An arginine sits on a strand of our target, just before the chain turns into a short loop. It offers a partner a positive charge, a long side chain to lie against and a backbone to hydrogen bond with. The target is a bacterial thioesterase domain-containing protein, and we approach it with an 87-residue minibinder.

Here is the target: MAPSYARTRRSAGWGWYSAPMDMTSRAVTLFNGDTYAQNLGARFVSDTDGVIVIELTVMDDHCNVHGTLHGAVSYGLADIAFAIASNVAGPQAVAIDVHMVYSGSAAAGDTITARCTELRRGRSLATYRSDVTAGDRLIGAFTGTVLIKQDT

And here is the starting binder: MEDDPNIDEVDIFINPEPTPDGSEVPVLNVHVVLRRLDPETIRRVLEEAERKARELGVDVVVRLFLLVNGRIYPLGPPLYRSVRRRV

The two are predicted to dock like this:
């Protein structure tokens, strides 16, 4: 196999590539097509070998009546990263089981980040861990299992 | 376990679960896709998952799924087991 001089382009990274048409990855395409993610105000950060990172600046309308980040928002950010990661890794996949542990809070002005990694990819199922952090502090841990659609 | 004709797939992995003090505890995850609801197969799956967890010194969660007409469905809630003895 001949060596290649082209390298995978990350959204924020610099590397070897040709014309701008190569800047859009499958992960970025899935993210840009996610209207819920856009309306929430999420931003794509990176896809590093299937590890998906997205982030959100917390605004007042993301917070509950007490001024702390609504659990639905951290769950939603984790779920968006999970949906991208699971569908970039191979055939279309749909979530069949998810579990969220809330371990901290955030407030308006904080930037929260969801980082999603694959824990296991079997034949029919794959499981992902999506961690939501505010800075270096973990505020939520999401575990999701998808059903991988099989080719005919 | 994977030799059983009633089992379609087995996935085994560690998920480091967070604790209230900010540390993580490894939990053995065992996901099993069954071809049919056979009580003896389920019993054996749970026994083997527990045995593996004991060998590793970690807690275990088993998730059962059922394959029906090409679709896979979760079967009930996750089944948690602590296999470390407390005195």
């Amino acid at each position: 196999m001949a060596p290649s001089y082209a390298r995978t382009r990350r959204s924020a990274g610099w590397g070897w590539y040709s014309a701008p048409m190569d800047m859009t990855s499958r992960a970025v395409t899935l993210f840009n097509g996610d209207t819920y993610a856009q309306n929430l105000g999420a931003r794509f950060v990176s896809d590093t070998d299937g590890v998906i990172v997205i982030e959100l600046t917390v605004m007042d309308d993301h917070c509950n009546v007490h001024g702390t980040l609504h659990g639905a928002v951290s769950y939603g950010l984790a779920d968006i990263a999970f949906a991208i990661a699971s569908n970039v890794a191979g055939p279309q996949a749909v979530a069949i089981d998810v579990h969220m542990v809330y371990s901290g809070s955030a407030a308006a002005g904080d930037t929260i980040t969801a980082r999603c990694t694959e824990l296991r990819r079997g034949r029919s199922l794959a499981t992902y861990r999506s961690d939501v952090t505010a800075g270096d502090r973990l505020i939520g841990a999401f575990t999701g299992t998808v059903l991988i659609k099989q080719d005919t | 376990m994977e030799d059983d004709p009633n089992i379609d797939e087995v996935d085994i992995f560690i998920n480091p679960e967070p604790t209230p003090d900010g540390s993580e505890v490894p939990v053995l995850n065992v996901h099993v896709v069954l071809r049919r609801l056979d009580p003896e197969t389920i019993r054996r799956v749970l026994e083997e998952a527990e045995r593996k967890a004991r060998e590793l010194g970690v807690d275990v969660v088993v998730r059962l799924f059922l394959l029906v007409n090409g679709r896979i469905y979760p079967l009930g809630p996750p089944l948690y087991r602590s296999v470390r003895r407390r005195v």

That arginine is the target's Arg120, and the binder's first strand runs past it, while the other strands reach further across the target's sheet. Every structure here is predicted, and every effect comes from comparing computed interfaces, with nothing measured.

## Trial 1: I12P

We begin with I12P, which leaves the modelled interaction essentially unchanged. On the binder's first strand, Ile12 only grazes the target's Arg120, whereas proline makes a backbone hydrogen bond to it. Contacts with target Val101 and His99 appear elsewhere, but bring no net gain, so the starting design remains the current lead.

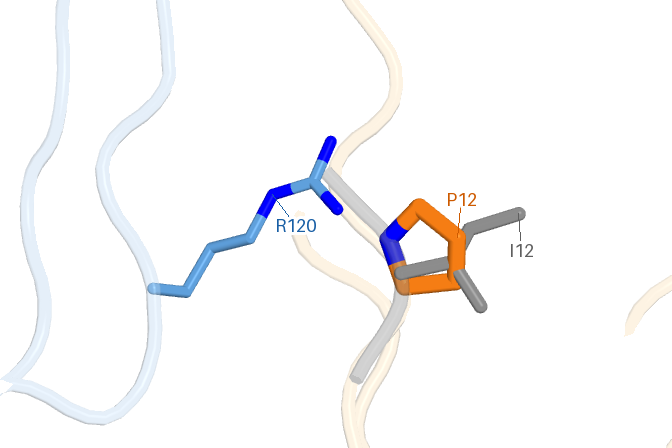
I12P beside target Arg120, with the old side chain in gray, the new one in orange and the target in blue. Only one of the repeated predictions is pictured each time, with dashes for its possible hydrogen bonds; the text follows the consensus of the predictions, so the two can differ.

## Trial 2: D11N

With D11N, the modelled interaction gets stronger. The binder's Asp11 forms a salt bridge with target Arg120; asparagine stays against that arginine and hydrogen bonds to it instead. A neutral partner evidently serves here, although the contacts do not say why it does better. We carry D11N forward.

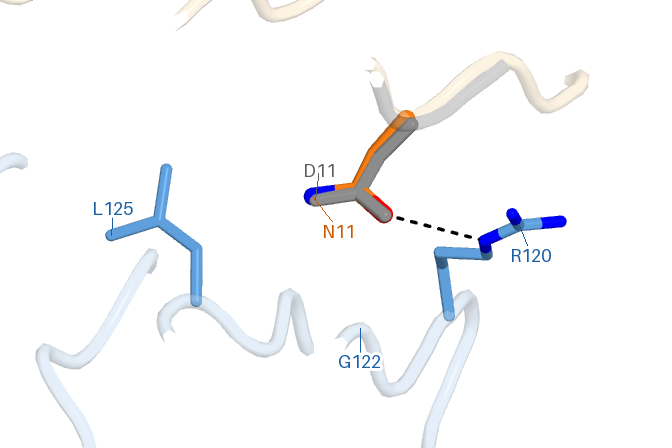
D11N with target Arg120, Gly122 and Leu125.

## Trial 3: E17A and I72R

Together, E17A and I72R are computed to be highly unfavorable. In the current lead, Glu17 sits at the fringe of the interface, while Ile72, on the fourth strand, rests against target Leu147. A charge may suit that hydrophobic spot poorly, but the mutant cannot be placed reliably, and neither mutation is tested alone.

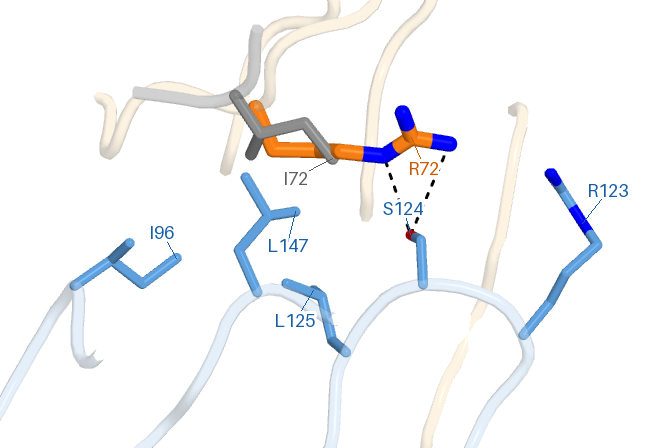
I72R among target residues including Ile96, Leu125 and Leu147.

## Trial 4: P16Q

P16Q makes the modelled interaction weaker. Proline and glutamine at this first-strand position both hydrogen bond to target Arg129 through the backbone, so the contacts leave the loss unexplained. The binder keeps its proline.

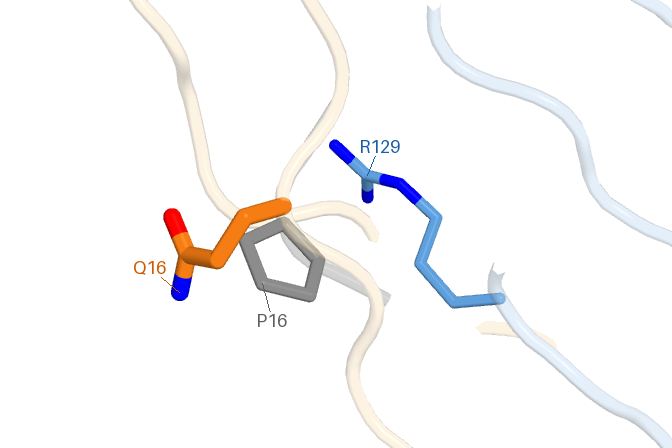
P16Q next to target Arg129.

## Trial 5: D8Q and F13E

When D8Q is combined with F13E, the modelled interaction gets much weaker. The binder's Asp8 normally forms a salt bridge with target Arg123, and its Phe13 lies across target Leu119, Arg120 and Thr127. Losing either the charge or the ring could matter, and no trustworthy arrangement of the complex emerges to help us decide.

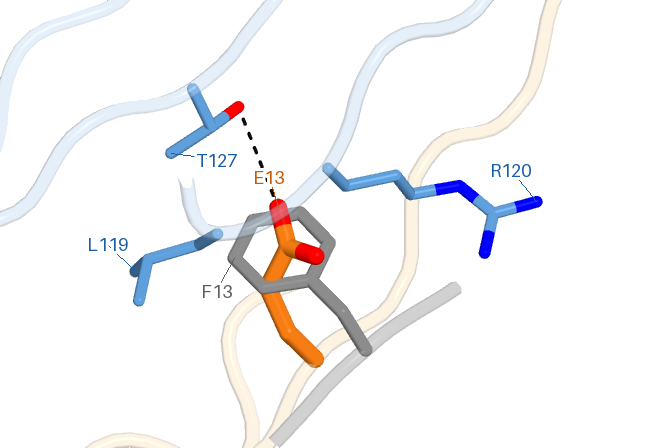
F13E with target Leu119, Arg120 and Thr127.

## Trial 6: H31Q and F65Y

The pair H31Q and F65Y is computed to be favorable. On the binder's second strand, His31 simply leans on target Thr127, whereas glutamine hydrogen bonds to both Thr127 and Thr145. On the third strand, Tyr65 preserves the phenylalanine's contact with target Ile96 and Leu125 and adds a hydrogen bond to Asp97.

Both mutations plausibly help by satisfying polar groups on the sheet, though we cannot divide the credit. Both join the current lead.

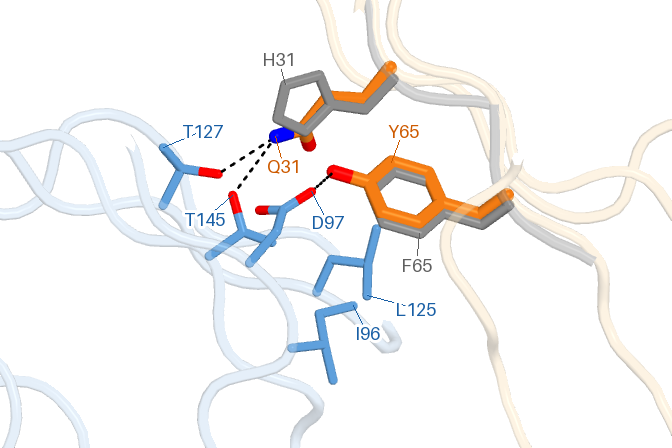
F65Y and H31Q facing target Ile96, Asp97, Leu125, Thr127 and Thr145.

## Trial 7: E9G and V10F

E9G with V10F weakens the modelled interaction sharply. The binder's Glu9 nestles against the target's loop, hydrogen bonding to the backbone of Arg123, Ser124 and Leu125 and to the serine's side chain. Glycine retains only a faint touch on Arg123.

Meanwhile, the binder's Phe10 finds no lasting partner, and its Asn11 trades the hydrogen bond with target Arg120 for one to the Leu125 backbone. The lost hold on the loop is the likeliest cause, though it is not isolated.

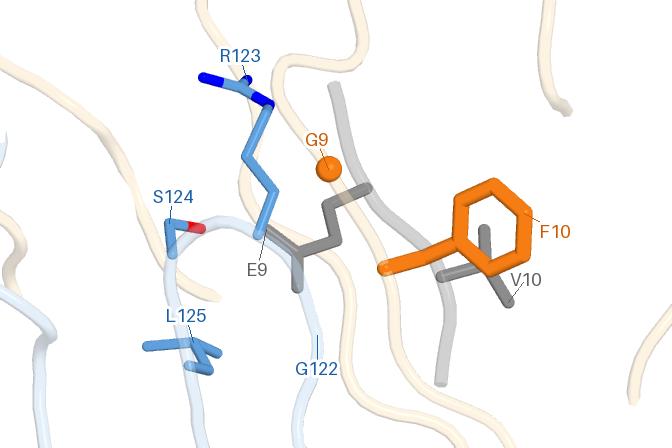
E9G and V10F beside target Gly122, Arg123, Ser124 and Leu125.

## Trial 8: E9K and P74A

Next come E9K and P74A, and the computed effect is strongly unfavorable. Lysine cannot accept hydrogen bonds as the binder's Glu9 does, and it would bring positive charge near target Arg123. The binder's Pro74 only skims target Ile96, so suspicion falls on the lysine, but we have no dependable structure of the mutant complex to check.

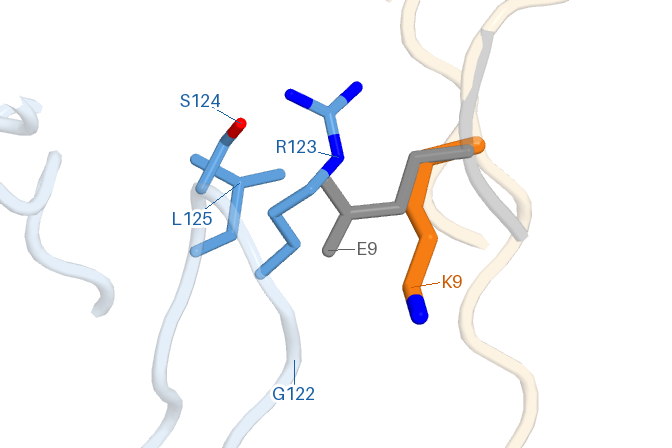
E9K at the target segment from Gly122 to Leu125.

## Trial 9: P16Y and E17M

The modelled interaction gets stronger with P16Y and E17M. The binder's Tyr16 keeps the backbone hydrogen bond to target Arg129, and its Met17 lightly brushes target His99 and Val101, where glutamate has no persistent contact. These small differences do not clearly explain the gain or assign it to either mutation. Both are carried forward.

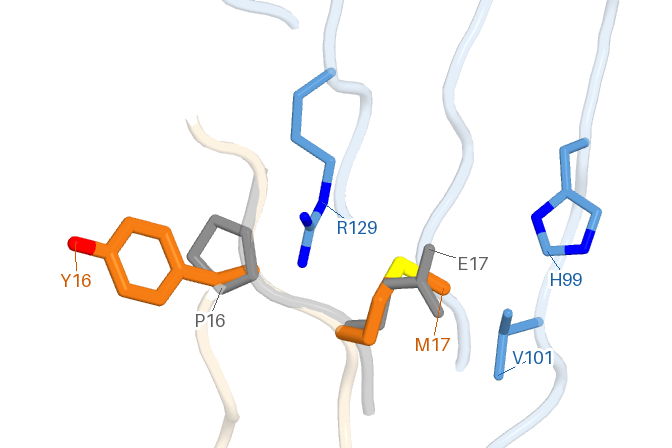
P16Y and E17M with target His99, Val101 and Arg129.

## Trial 10: S82R

S82R is computed to be neutral. The position lies in a binder loop, where neither serine nor arginine engages the target consistently, and the current lead stays as it is.

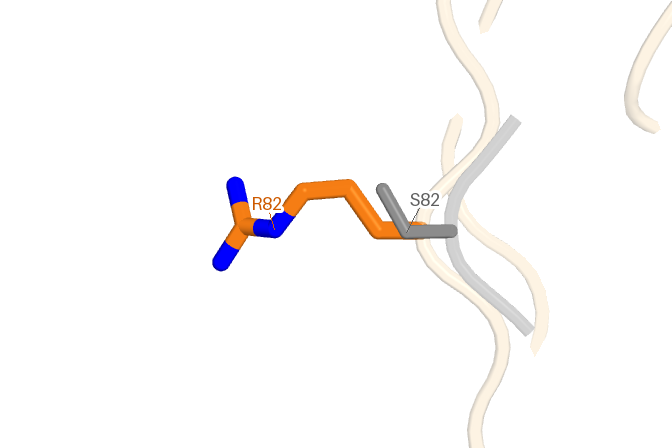
S82R, with no target residue near enough to draw.

## Trial 11: Q31R

The single mutation Q31R leaves the modelled interaction far weaker. Arginine gains a salt bridge to target Asp97, but gives up glutamine's hydrogen bonds to Thr127 and Thr145. This suggests that fitting the threonines matters more than pairing charges, and that arginine is too long for the job.

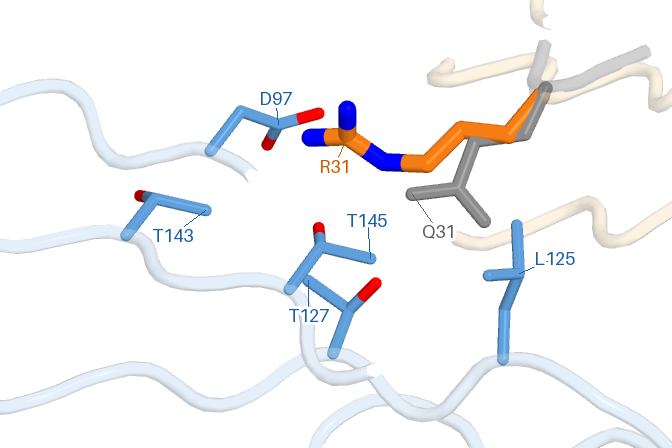
Q31R among target residues including Asp97, Thr127 and Thr145.

## Trial 12: E24Y

For E24Y, the computed effect is favorable. On the binder's second strand, Glu24 forms a salt bridge with target Arg129, while tyrosine settles against target Leu138. Covering a hydrophobic side chain may be worth more than a charge pair that competes with water. Tyr24 enters the current lead.

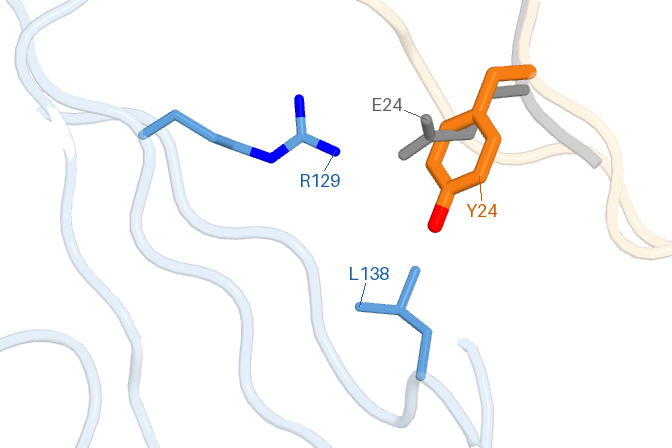
E24Y with target Arg129 and Leu138.

## Trial 13: F13E

Now F13E appears on its own, and the modelled interaction gets much weaker. Glutamate still reaches target Leu119 and Arg120, but loses Thr127 and forms no salt bridge with the arginine. This patch seems to prefer a broad nonpolar surface, and the mutation could by itself account for the loss in trial 5.

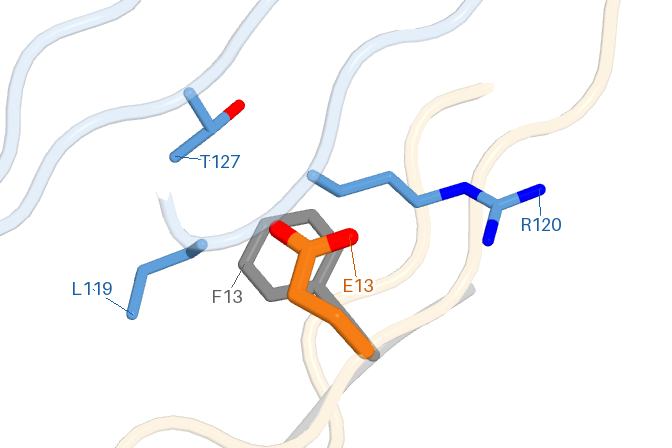
F13E against target Leu119, Arg120 and Thr127.

## Trial 14: V33S and P74V

V33S and P74V together make little difference to the modelled interaction. Serine loosens the binder's contact with target Leu125, and the valine replacing Pro74 is only just within reach of target Ile96 and Asp97. Neighbors adjust, with the binder's Ile72 shifting from target Leu125 to Ile96, which may compensate. Neither mutation is kept.

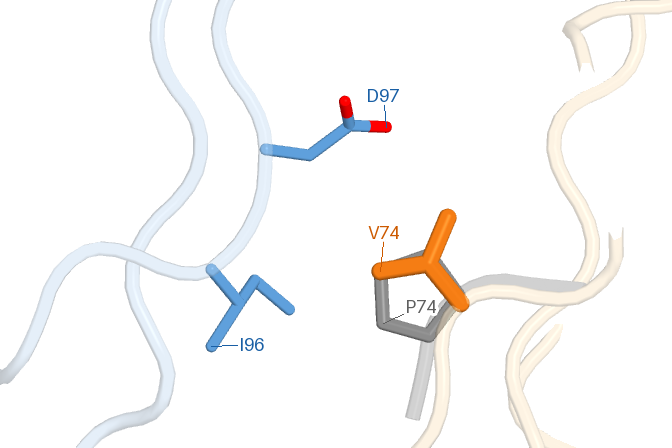
P74V near target Ile96 and Asp97.

## Trial 15: Y16W

With Y16W, the modelled interaction holds steady. Tryptophan makes the same backbone hydrogen bond to target Arg129, and its larger ring finds nothing new. Tyrosine stays in the current lead.

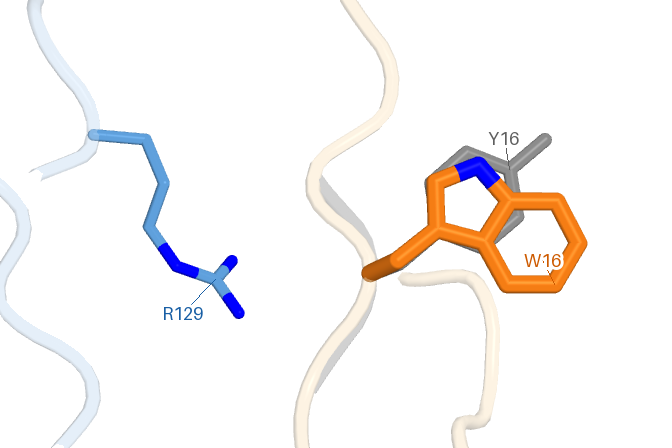
Y16W beside target Arg129.

## Trial 16: I72V

The computed effect of I72V is negligible. The binder's Ile72 touches target Leu125 and Leu147, and the shorter valine reaches only Leu147. The extra contact therefore appears dispensable, though the current lead retains isoleucine.

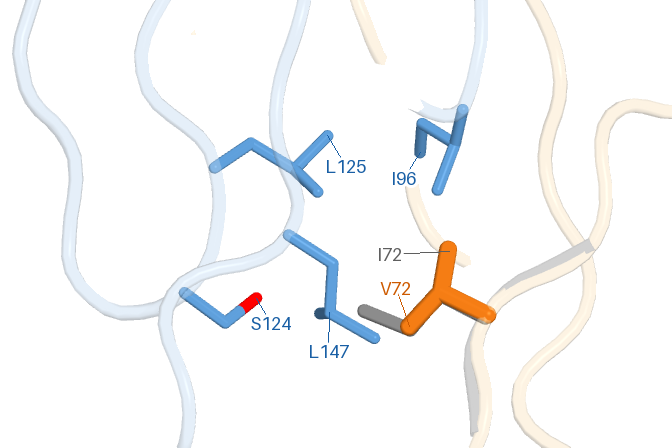
I72V with target Ile96, Ser124, Leu125 and Leu147.

## Trial 17: D8I

D8I leaves the modelled interaction about where it is. Isoleucine gives up the salt bridge to target Arg123 while preserving the backbone hydrogen bond, so the charge pair seems to contribute little. The mutation is not carried forward.

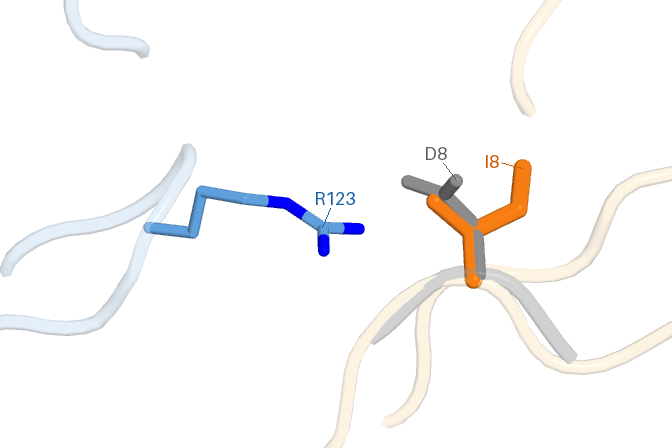
D8I next to target Arg123.

## Trial 18: F13Q and Y16E

Combining F13Q with Y16E is computed to be very unfavorable. The binder's Gln13 stays against target Arg120 and hydrogen bonds to Thr127, but lets go of Leu119. Its Glu16 keeps the backbone bond to target Arg129, while its Glu9 gains a salt bridge to target Arg123 and loses the bond to Leu125. The result fits a need for nonpolar bulk at position 13, although Y16E may share the blame.

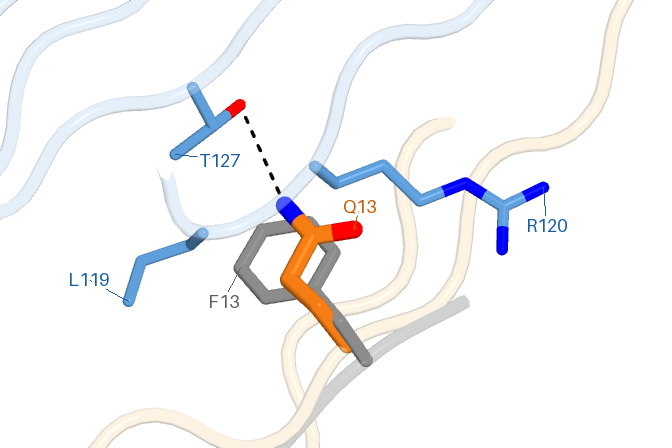
F13Q facing target Leu119, Arg120 and Thr127.

## Trial 19: F13L and R63P

Under F13L and R63P, the modelled interaction gets weaker. Leucine maintains the ring's contacts with target Leu119, Arg120 and Thr127, while proline loses the arginine's slight contact with target Asp97 and His99. The binder's Glu9 also loses its bond to the target's Leu125 backbone. Leucine may fill the patch less well, or proline may disturb the third strand; we cannot separate the two.

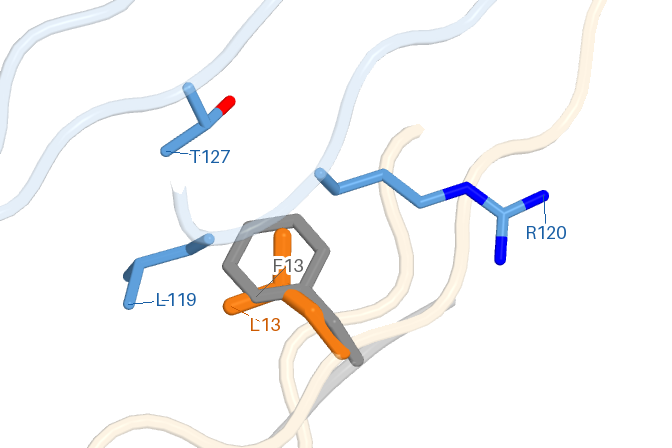
F13L with target Leu119, Arg120 and Thr127.

## What this target wants

The best design overall comes from trial 12 and carries D11N, P16Y, E17M, E24Y, H31Q and F65Y. Its modelled interaction is far stronger than that of the starting binder, and its interface is predicted with confidence.

Here is its sequence: MEDDPNIDEVNIFINYMPTPDGSYVPVLNVQVVLRRLDPETIRRVLEEAERKARELGVDVVVRLYLLVNGRIYPLGPPLYRSVRRRV

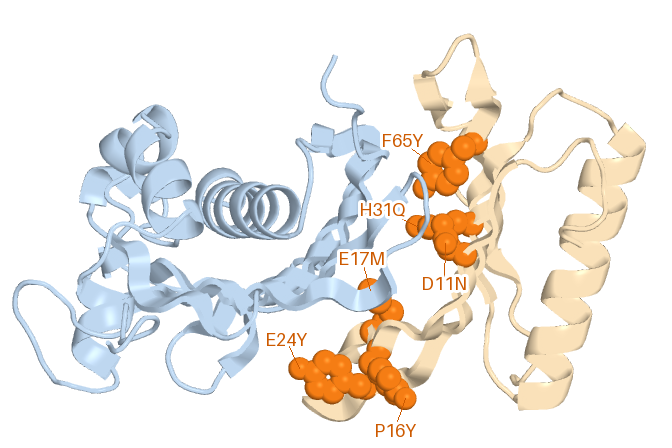
The whole final complex, with the target in pale blue, the binder in pale orange and the mutated side chains as orange spheres.

The predictions favor a binder whose first strand makes backbone hydrogen bonds to target Arg120, Arg123 and Arg129. Along that strand, they favor phenylalanine at position 13 to cover target Leu119, Arg120 and Thr127, and a neutral amide at position 11. Glutamate at position 9 also appears important for holding the target's loop, though that evidence comes from paired mutations.

Across the sheet, the preferred binder has glutamine at position 31 for target Thr127 and Thr145, and tyrosine at 65 to combine hydrophobic contact with a hydrogen bond to target Asp97. It puts tyrosine at 24 against target Leu138, and isoleucine or valine at 72 against target Leu147. Either tyrosine or tryptophan serves at 16 alongside methionine at 17, for reasons the contacts leave open.

The predictions argue against polar residues at binder position 13, arginine at 31 and glutamine at 16, and less directly against glycine or lysine at 9 and arginine at 72. Although the site is rich in arginine, salt bridges are a poor guide here: the computed preference is for well-placed hydrogen bonds and covered hydrophobic surface.